The target is a type II toxin-antitoxin system MqsR family toxin from Bacillales.

Target sequence: MSLEETCKTVLAEMKQLILEGKKHFVRRNRQGKNYLQQLLDMNLTSIDAAWECIVNDLNHTHYHSGPMHDHQDGPGSPLVVWVFKMEINGVIAYIKLKIETNGRGCVCLSFHEDEP

Starting minibinder sequence: QLPPQPPTPEEQAEVAELLANMRASIARYRREGGRPERPARPKASVLEQMRRQGPGARQIFDPDDEALRELIAEYRAARYGLASAEEYRRYLRQ

Modelled complex:
């Protein structure tokens, strides 16, 4: 299966998990900004708005990198992350997602304005 | 139609942290300069997005809060190296 076909399949699974409510948004500080400020930089007002961008607008053409191992999962983990870049409200968003089978569902690890 | 849910105490604390962080960021950007690369203009304001998110959406911010609107404009002005919220609003009107 090509990378493109794999990306489409993974995104379809991610979106299905999100729509089923099997989702988790990681609320972390980054560069002195909490998650709300990171979203506000993209003119988004809530985690729900971020999920709506993923479900409604994100597709394989926004693919940037992955699948890649998440170093926090340990060296034997089969879990991988995918990075996408998509224009949201006039800014390029950096979006990092993974599927945690038998866990938190679709996990958003990053959702913030992309840096050059 | 549907009444928005008021923020929880935890959400209120997160908003308070956001406001404090924005004010600190304004001060930092004024001292060090903003990020000179400017993104394309957003299509809608933060508060307009809150009004558009449909029934039952959690309304953590008051969409009619002029003080919040002004703080956001000042934050964005500082972030992009503009001298004031008024200059940011002028930039948006281009």
């Amino acid at each position: 299966m090509s990378l493109e076909e794999t990306c489409k399949t993974v995104l379809a699974e991610m979106k299905q998990l999100i729509l089923e409510g099997k989702k988790h948004f990681v609320r972390r500080n980054r560069q002195g900004k909490n998650y709300l400020q990171q979203l506000l930089d993209m003119n988004l007002t809530s985690i729900d708005a971020a999920w709506e961008c993923i479900v409604n607008d994100l597709n394989h053409t926004h693919y940037h990198s992955g699948p890649m191992h998440d170093h926090q999962d340990g060296p034997g983990s089969p879990l991988v992350v995918w990075v996408f870049k998509m224009e949201i409200n006039g800014v390029i968003a950096y979006i990092k997602l993974k599927i945690e089978t038998n866990g938190r569902g679709c996990v958003c690890l990053s959702f913030h304005e992309d840096e050059p | 139609q549907l009444p928005p849910q008021p923020p929880t105490p935890e959400e209120q604390a997160e908003v308070a942290e956001l406001l404090a962080n924005m004010r600190a960021s304004i001060a930092r950007y004024r001292r060090e300069g903003g990020r000179p690369e400017r993104p394309a203009r957003p299509k809608a304001s933060v508060l307009e997005q809150m009004r558009r998110q449909g029934p039952g959406a959690r309304q953590i911010f008051d969409p009619d809060d002029e003080a919040l609107r002004e703080l956001i404009a000042e934050y964005r002005a500082a972030r992009y190296g503009l001298a004031s919220a008024e200059e940011y609003r002028r930039y948006l009107r281009q």

Everything said here about structures and binding comes from computational prediction, not from measurement.

## Variant 1: E37G+A44E+Q49V

E37G+A44E+Q49V is predicted to bind better than the starting design. Binder position 37 has no steady target contact before or after, and E44 keeps the backbone hydrogen bond that alanine makes to target N43. In helix 2, V49 gives up glutamine's hydrogen bonds to the backbone of target N43 and L44. The contacts do not explain the gain, but all three mutations are carried forward.

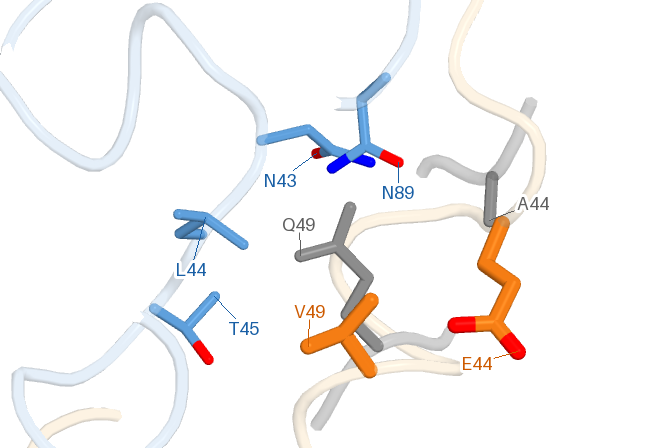
Q49V and A44E beside target N43, L44, T45 and N89, with old side chains gray, new ones orange and target residues blue. Throughout, dashed lines are the polar contacts of just the one model drawn; only those that persist from model to model count as bonds in the text.

## Variant 2: E11K+L18V+R79Y

E11K+L18V+R79Y is far inferior by the score to variant 1, and cannot be placed confidently on the target. Binder E11 has no steady contact to lose, but L18 in helix 1 rests against target L36 and Q37, and R79 in helix 3 forms salt bridges with target D41 and E113. A shorter hydrophobic side chain and a lost positive charge could each be responsible.

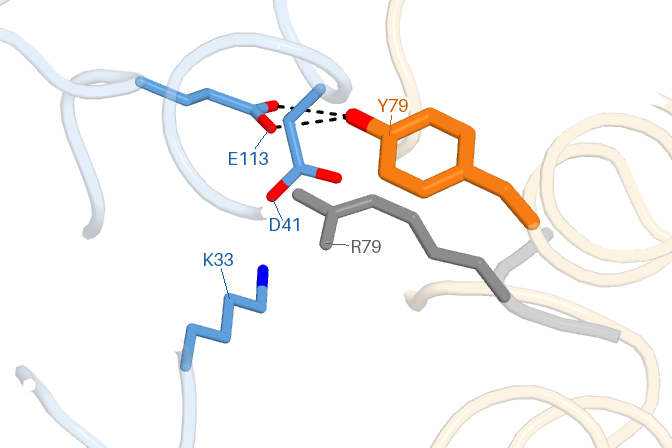
R79Y beside target K33, D41 and E113.

## Variant 3: P42S+I72Y+R76L

P42S+I72Y+R76L is predicted to bind far worse than variant 1. Serine loses the loop proline's packing against target N43 and N89, while leucine cannot replace arginine's hydrogen bonds to target N43 and the L40 backbone. Binder Y72 stays against target L40 and adds a hydrogen bond to N43, which apparently does not offset the losses around it.

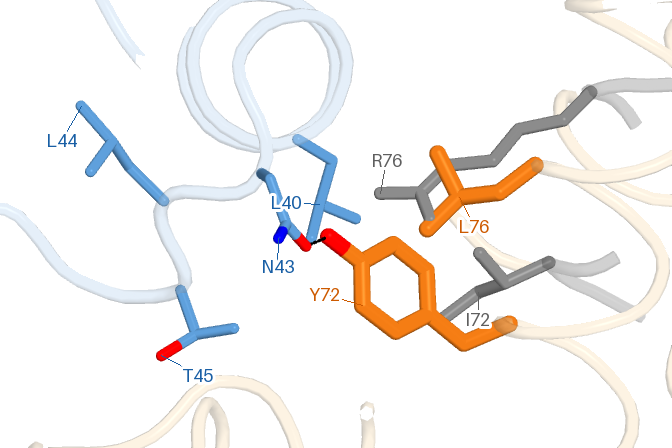
I72Y and R76L beside target L40, N43, L44 and T45.

## Variant 4: L18F+I72A+R76K

With L18F+I72A+R76K, predicted binding is far worse than for variant 1. The contacts offer little explanation: F18 still meets target L36 and Q37, A72 still meets target L40, and K76 preserves arginine's hydrogen bonds. Elsewhere, binder E14 and Y75 lose hydrogen bonds to target N34 and Q37, respectively, so the altered side-chain sizes may shift how helices 1 and 3 sit.

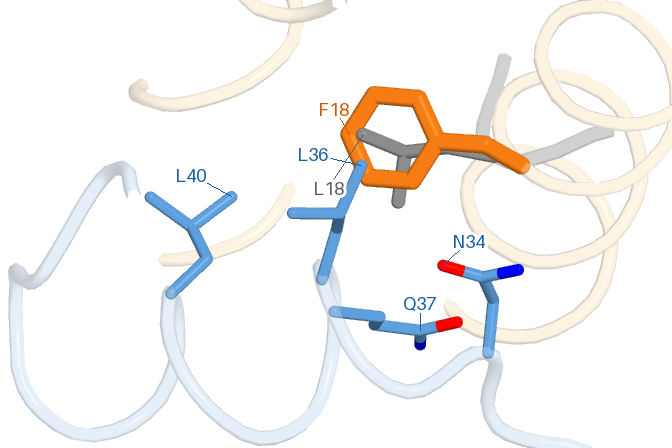
L18F beside target N34, L36, Q37 and L40.

## Variant 5: E14Q+L18Y

E14Q+L18Y is far inferior to variant 1 by the score, and yields no reliable model of the complex. Binder E14, in helix 1, forms a salt bridge with target R27 and hydrogen bonds with target N34 and Y35. Glutamine removes its charge, while tyrosine adds bulk one turn away, where leucine meets target L36. The two effects cannot be separated.

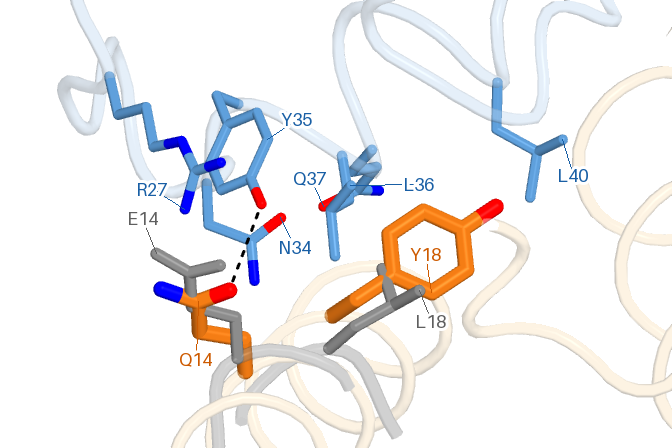
E14Q and L18Y beside target R27, N34, Y35, L36 and Q37.

## Variant 6: A40P+V49Q

A40P+V49Q is predicted to bind better than variant 1. In the binder loop, proline lies against target G90 and V91, where alanine only grazes the surface. The restored Q49 hydrogen-bonds to target T45 and the backbone of N43 and T45, and packs against L44. An amide suits these polar groups and proline may stiffen the loop, so either could contribute. Both are retained in the best design so far.

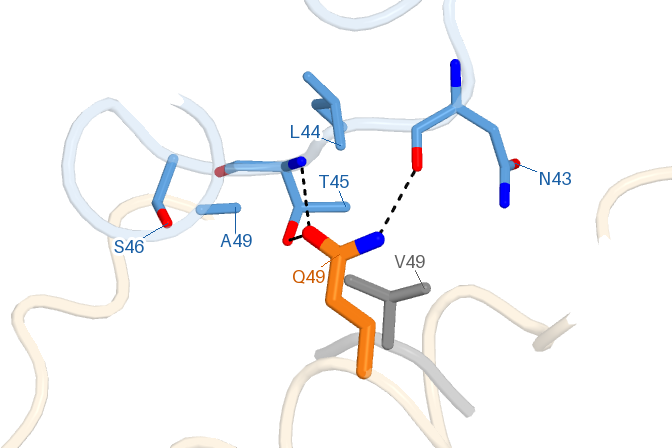
V49Q beside target N43, L44, T45, S46 and A49.

## Variant 7: Q53R+I72Y+Y80N

Q53R+I72Y+Y80N is about level with variant 6 by the score, and is not kept. R53 trades packing against target A49 and E52 for a salt bridge with D48 and a hydrogen bond to S46. Y72 adds hydrogen bonds to target N43 and the L40 backbone, and N80 loses only marginal contacts. Losses elsewhere, including binder R76's bond to that same backbone, may cancel the gains.

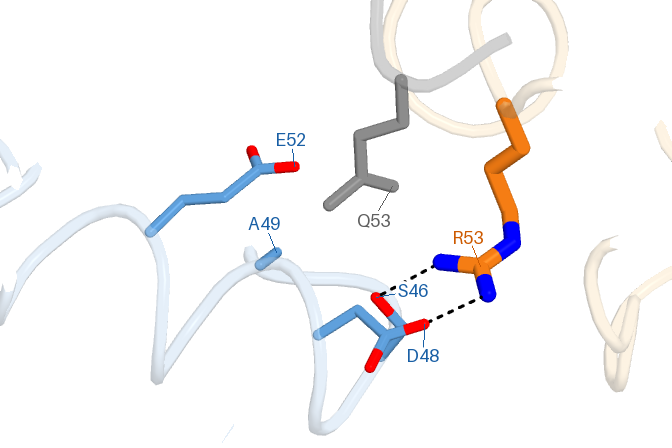
Q53R beside target S46, D48, A49 and E52.

## Variant 8: L18F+N21D

L18F+N21D is predicted to bind worse than variant 6. Phenylalanine keeps leucine's partners and also reaches target N34 and L40, but binder E14 again loses its backbone hydrogen bond to target N34. Aspartate, lacking asparagine's donor group, gives up the hydrogen bond to the target G32 backbone. Broader packing seems a poor exchange for these polar contacts.

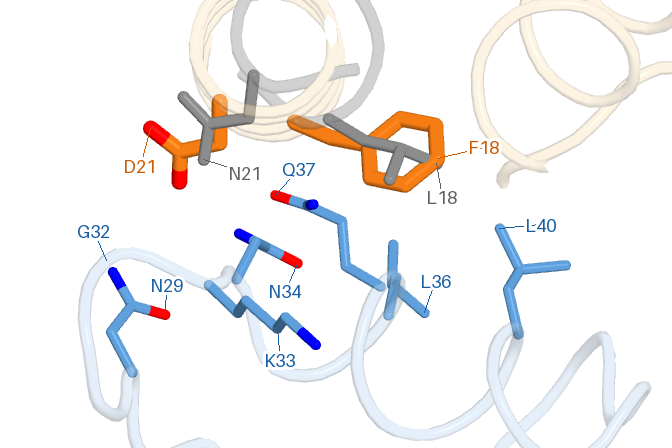
L18F and N21D beside target G32, N34, L36, Q37 and L40.

## Variant 9: R35P+R79V

By the score, R35P+R79V is inferior to variant 6. Both binder arginines form salt bridges with target E113, R79 also pairs with target D41, and neither replacement holds a steady contact. Although valine removes a like charge near target K33, complementing the acidic residues appears to matter more.

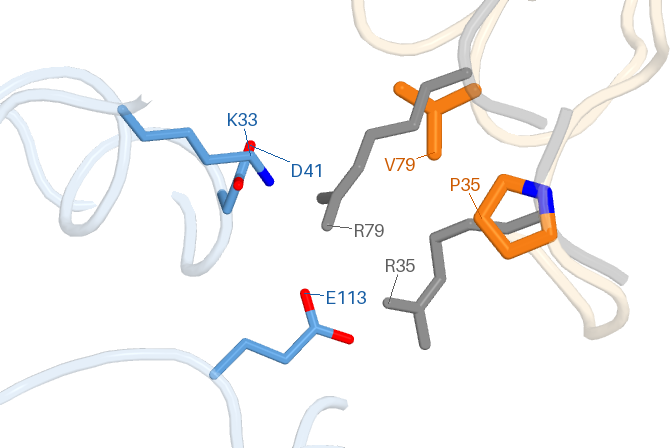
R79V and R35P beside target K33, D41 and E113.

## Variant 10: Q49V+I72P

Q49V+I72P is predicted to bind far worse than variant 6, and its placement is uncertain. Valine cannot make glutamine's hydrogen bonds to target N43 and T45, but it is tolerated in variant 1. Suspicion therefore falls on proline, which replaces the isoleucine against target L40 and may distort helix 3.

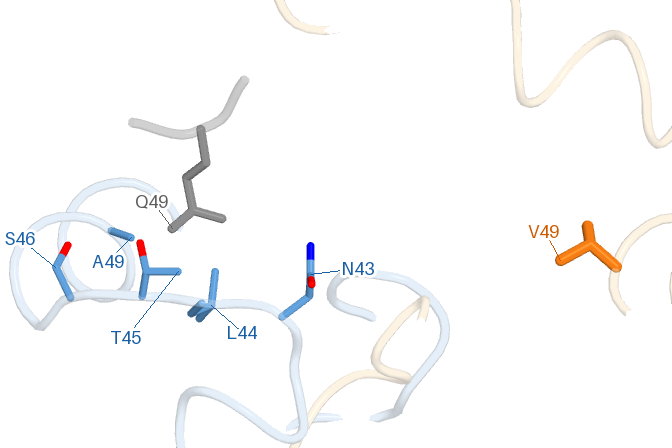
Q49V, laid onto the earlier design's pose, beside target N43, L44 and T45.

## Variant 11: E44T+F61L+Y75H

E44T+F61L+Y75H is inferior by the score to the best design so far. T44 loses the backbone hydrogen bond to target N43, and L61 keeps target T45 but no longer reaches L36. In helix 3, the shorter histidine only brushes target Q37, whereas tyrosine packs against and hydrogen-bonds to both Q37 and D41. Any of these losses could contribute.

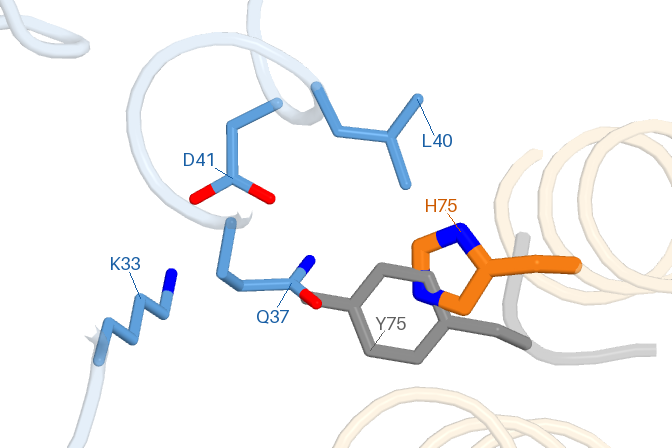
Y75H beside target K33, Q37, L40 and D41.

## Variant 12: R52V+I60W

R52V+I60W is predicted to bind worse than variant 6. Valine abolishes the binder's salt bridge with target E52. Tryptophan extends isoleucine's contact with target L36 to Y35 and S46, while binder Q49 loses its hold on target L44 and the T45 backbone. The larger ring apparently fails to compensate, and may itself displace nearby contacts.

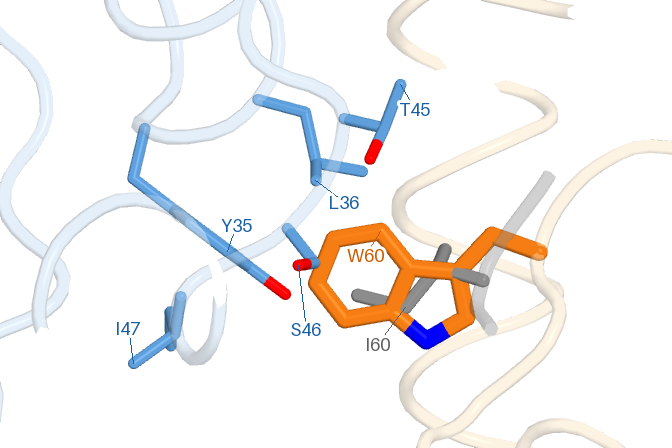
I60W beside target Y35, L36, T45 and S46.

## Variant 13: E14F+A57K

For E14F+A57K, predicted binding is far worse than for variant 6. F14 lies against target N34, Y35 and L36 but loses the salt bridge with R27 and the hydrogen bonds to N34 and Y35. Binder E17 also leaves target N34, and position 57 only skims target D48 either way. The weakened polar network is a plausible cause, though neither mutation is tested alone.

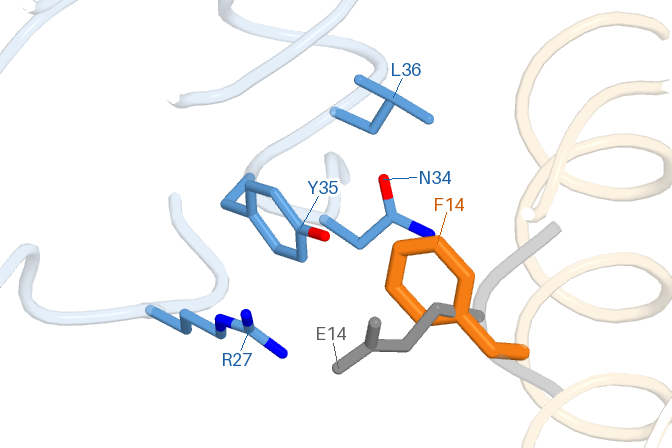
E14F beside target R27, N34, Y35 and L36.

## Variant 14: P42Q+Q49Y

P42Q+Q49Y is inferior to variant 6 by the score. Q42 keeps proline's packing and adds a hydrogen bond to the target N89 backbone. Y49 rests against target T45 and A49 without glutamine's hydrogen bonds, and binder R52 loses its salt bridge with target E52. These polar losses, or a more flexible loop, may account for the decline.

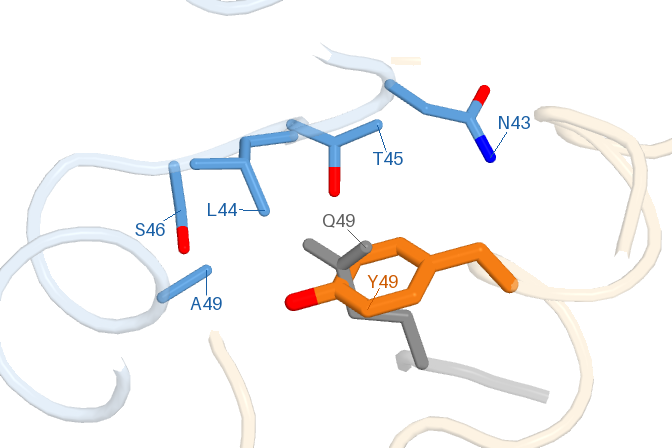
Q49Y beside target N43, L44, T45 and A49.

## Variant 15: K43Q+I72V+Y75R

K43Q+I72V+Y75R is predicted to bind far worse than variant 6, with no dependable binding arrangement. Binder K43 has only a glancing contact with target N89, so the helix 3 mutations are likelier causes. Valine offers target L40 less surface, and flexible arginine may not reproduce the tyrosine ring's fit against target Q37 and D41.

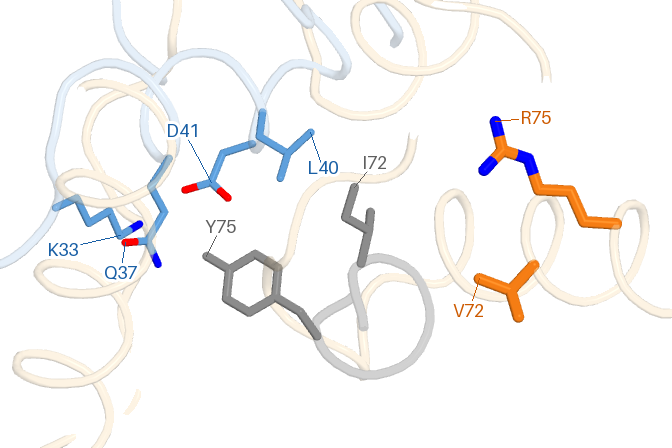
Y75R and I72V, laid onto the earlier design's pose, beside target Q37, L40 and D41.

## Variant 16: E11D+E17Q+L18E

E11D+E17Q+L18E is far inferior by the score to variant 6, and no trustworthy pose emerges. In that design, binder E11 pairs with target R27, binder E17 hydrogen-bonds to target N34, and binder L18 covers target L36 and Q37. The first two mutations are conservative, whereas the third puts a charge at a hydrophobic contact, probably the greater disturbance.

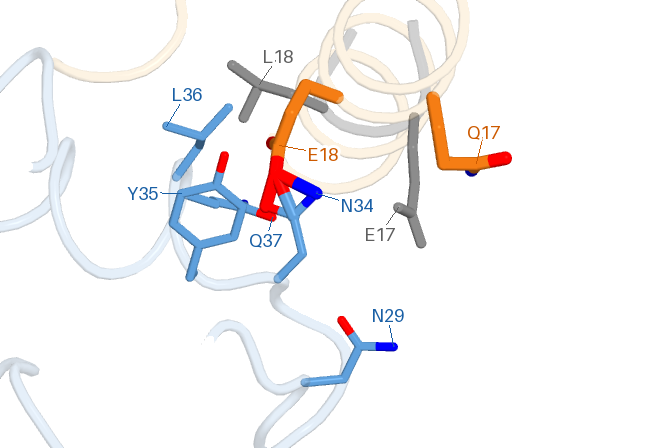
L18E and E17Q beside target N29, N34, L36 and Q37.

## Variant 17: L18E+R41I

L18E+R41I is predicted to bind far worse than variant 6. Glutamate touches target N34 and Q37 but loses L36, and binder E17 and N21 lose their hydrogen bonds to target N34 and G32. Binder position 41 hardly engages the target with either residue. Together with variant 16, this suggests that position 18 needs a nonpolar side chain.

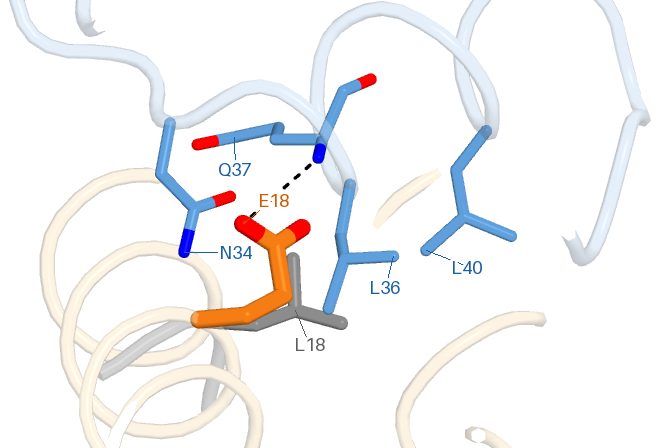
L18E beside target N34, L36, Q37 and L40.

## Variant 18: E14Y+V46H+Q53F

E14Y+V46H+Q53F is predicted to bind about as well as variant 6, which remains the best design so far. Y14 loses the salt bridge but packs along target R27, N34, Y35 and L36 and, unlike F14, retains the backbone hydrogen bond to N34. H46 adds contact with target N43, and F53 with target D48. A charge at binder position 14 thus seems dispensable in this combination.

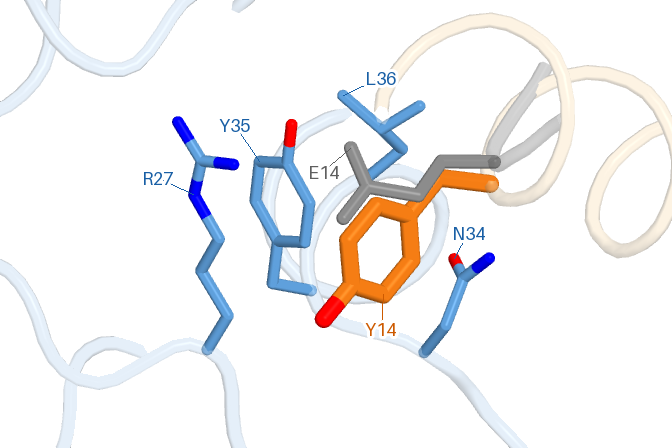
E14Y beside target R27, N34, Y35 and L36.

## Variant 19: G37E+R76Q

G37E+R76Q is superior to variant 6 by the score, and both mutations are kept. Binder position 37 still has no steady target contact, and Q76 keeps the hydrogen bond to the target L40 backbone while losing that to N43. Binder L18 now reaches target L40, and binder R79 gains a hydrogen bond to the target D41 backbone. The smaller glutamine may let the helices settle better, but other contacts are lost and the cause remains uncertain.

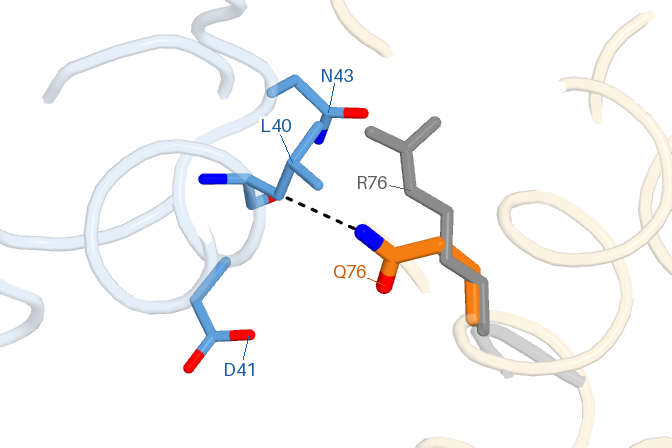
R76Q beside target L40, D41 and N43.

## The final design and the target's preferences

Variant 19 is the best overall. It differs from the start by A40P+A44E+R76Q and is predicted to bind far better, with a confidently modelled interface.

Final sequence: QLPPQPPTPEEQAEVAELLANMRASIARYRREGGRPERPPRPKESVLEQMRRQGPGARQIFDPDDEALRELIAEYQAARYGLASAEEYRRYLRQ

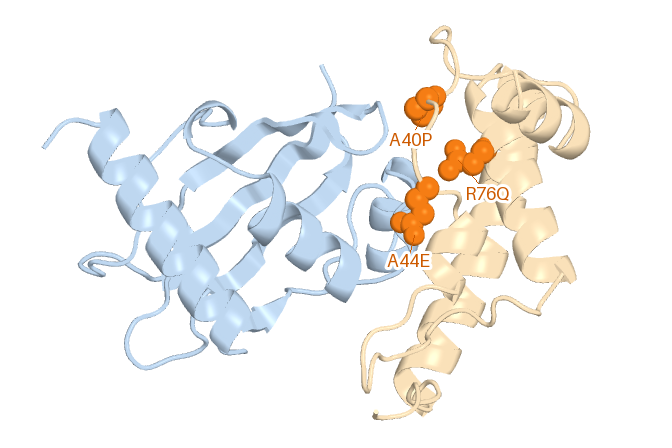
The final complex, with the target pale blue, the binder pale orange and side chains that differ from the start as orange spheres.

Because every variant combines mutations, preferences at single positions are inferences. In binder helix 1, the predictions favor leucine at 18 against target L36, Q37 and L40; every variant with a smaller, aromatic or charged replacement fares worse. Around it, the polar E14, E17, N21 and S25 engage target R27, G32, N34, Y35 and Q37, although tyrosine at 14 is tolerated in one combination.

In helix 3, they favor a large side chain at 72 against target L40, either isoleucine or, in one setting, tyrosine. Tyrosine at 75 bridges target Q37 and D41, and glutamine at 76 bonds to the target backbone. Arginines at 79 and loop position 35 complement the acidic patch of target D41 and E113.

Between these helices, the favored binder has prolines at 40 and 42 against target N89 to V91, glutamine at 49 for target N43 to T45, and arginine at 52 for target E52. Hydrophobic residues at 46, 50, 60 and 61 cover target T45 and L36. The predictions argue against proline within helix 3, replacing Y75, removing the salt-bridging arginines, and assuming that a bulkier side chain is better because it touches more of the target.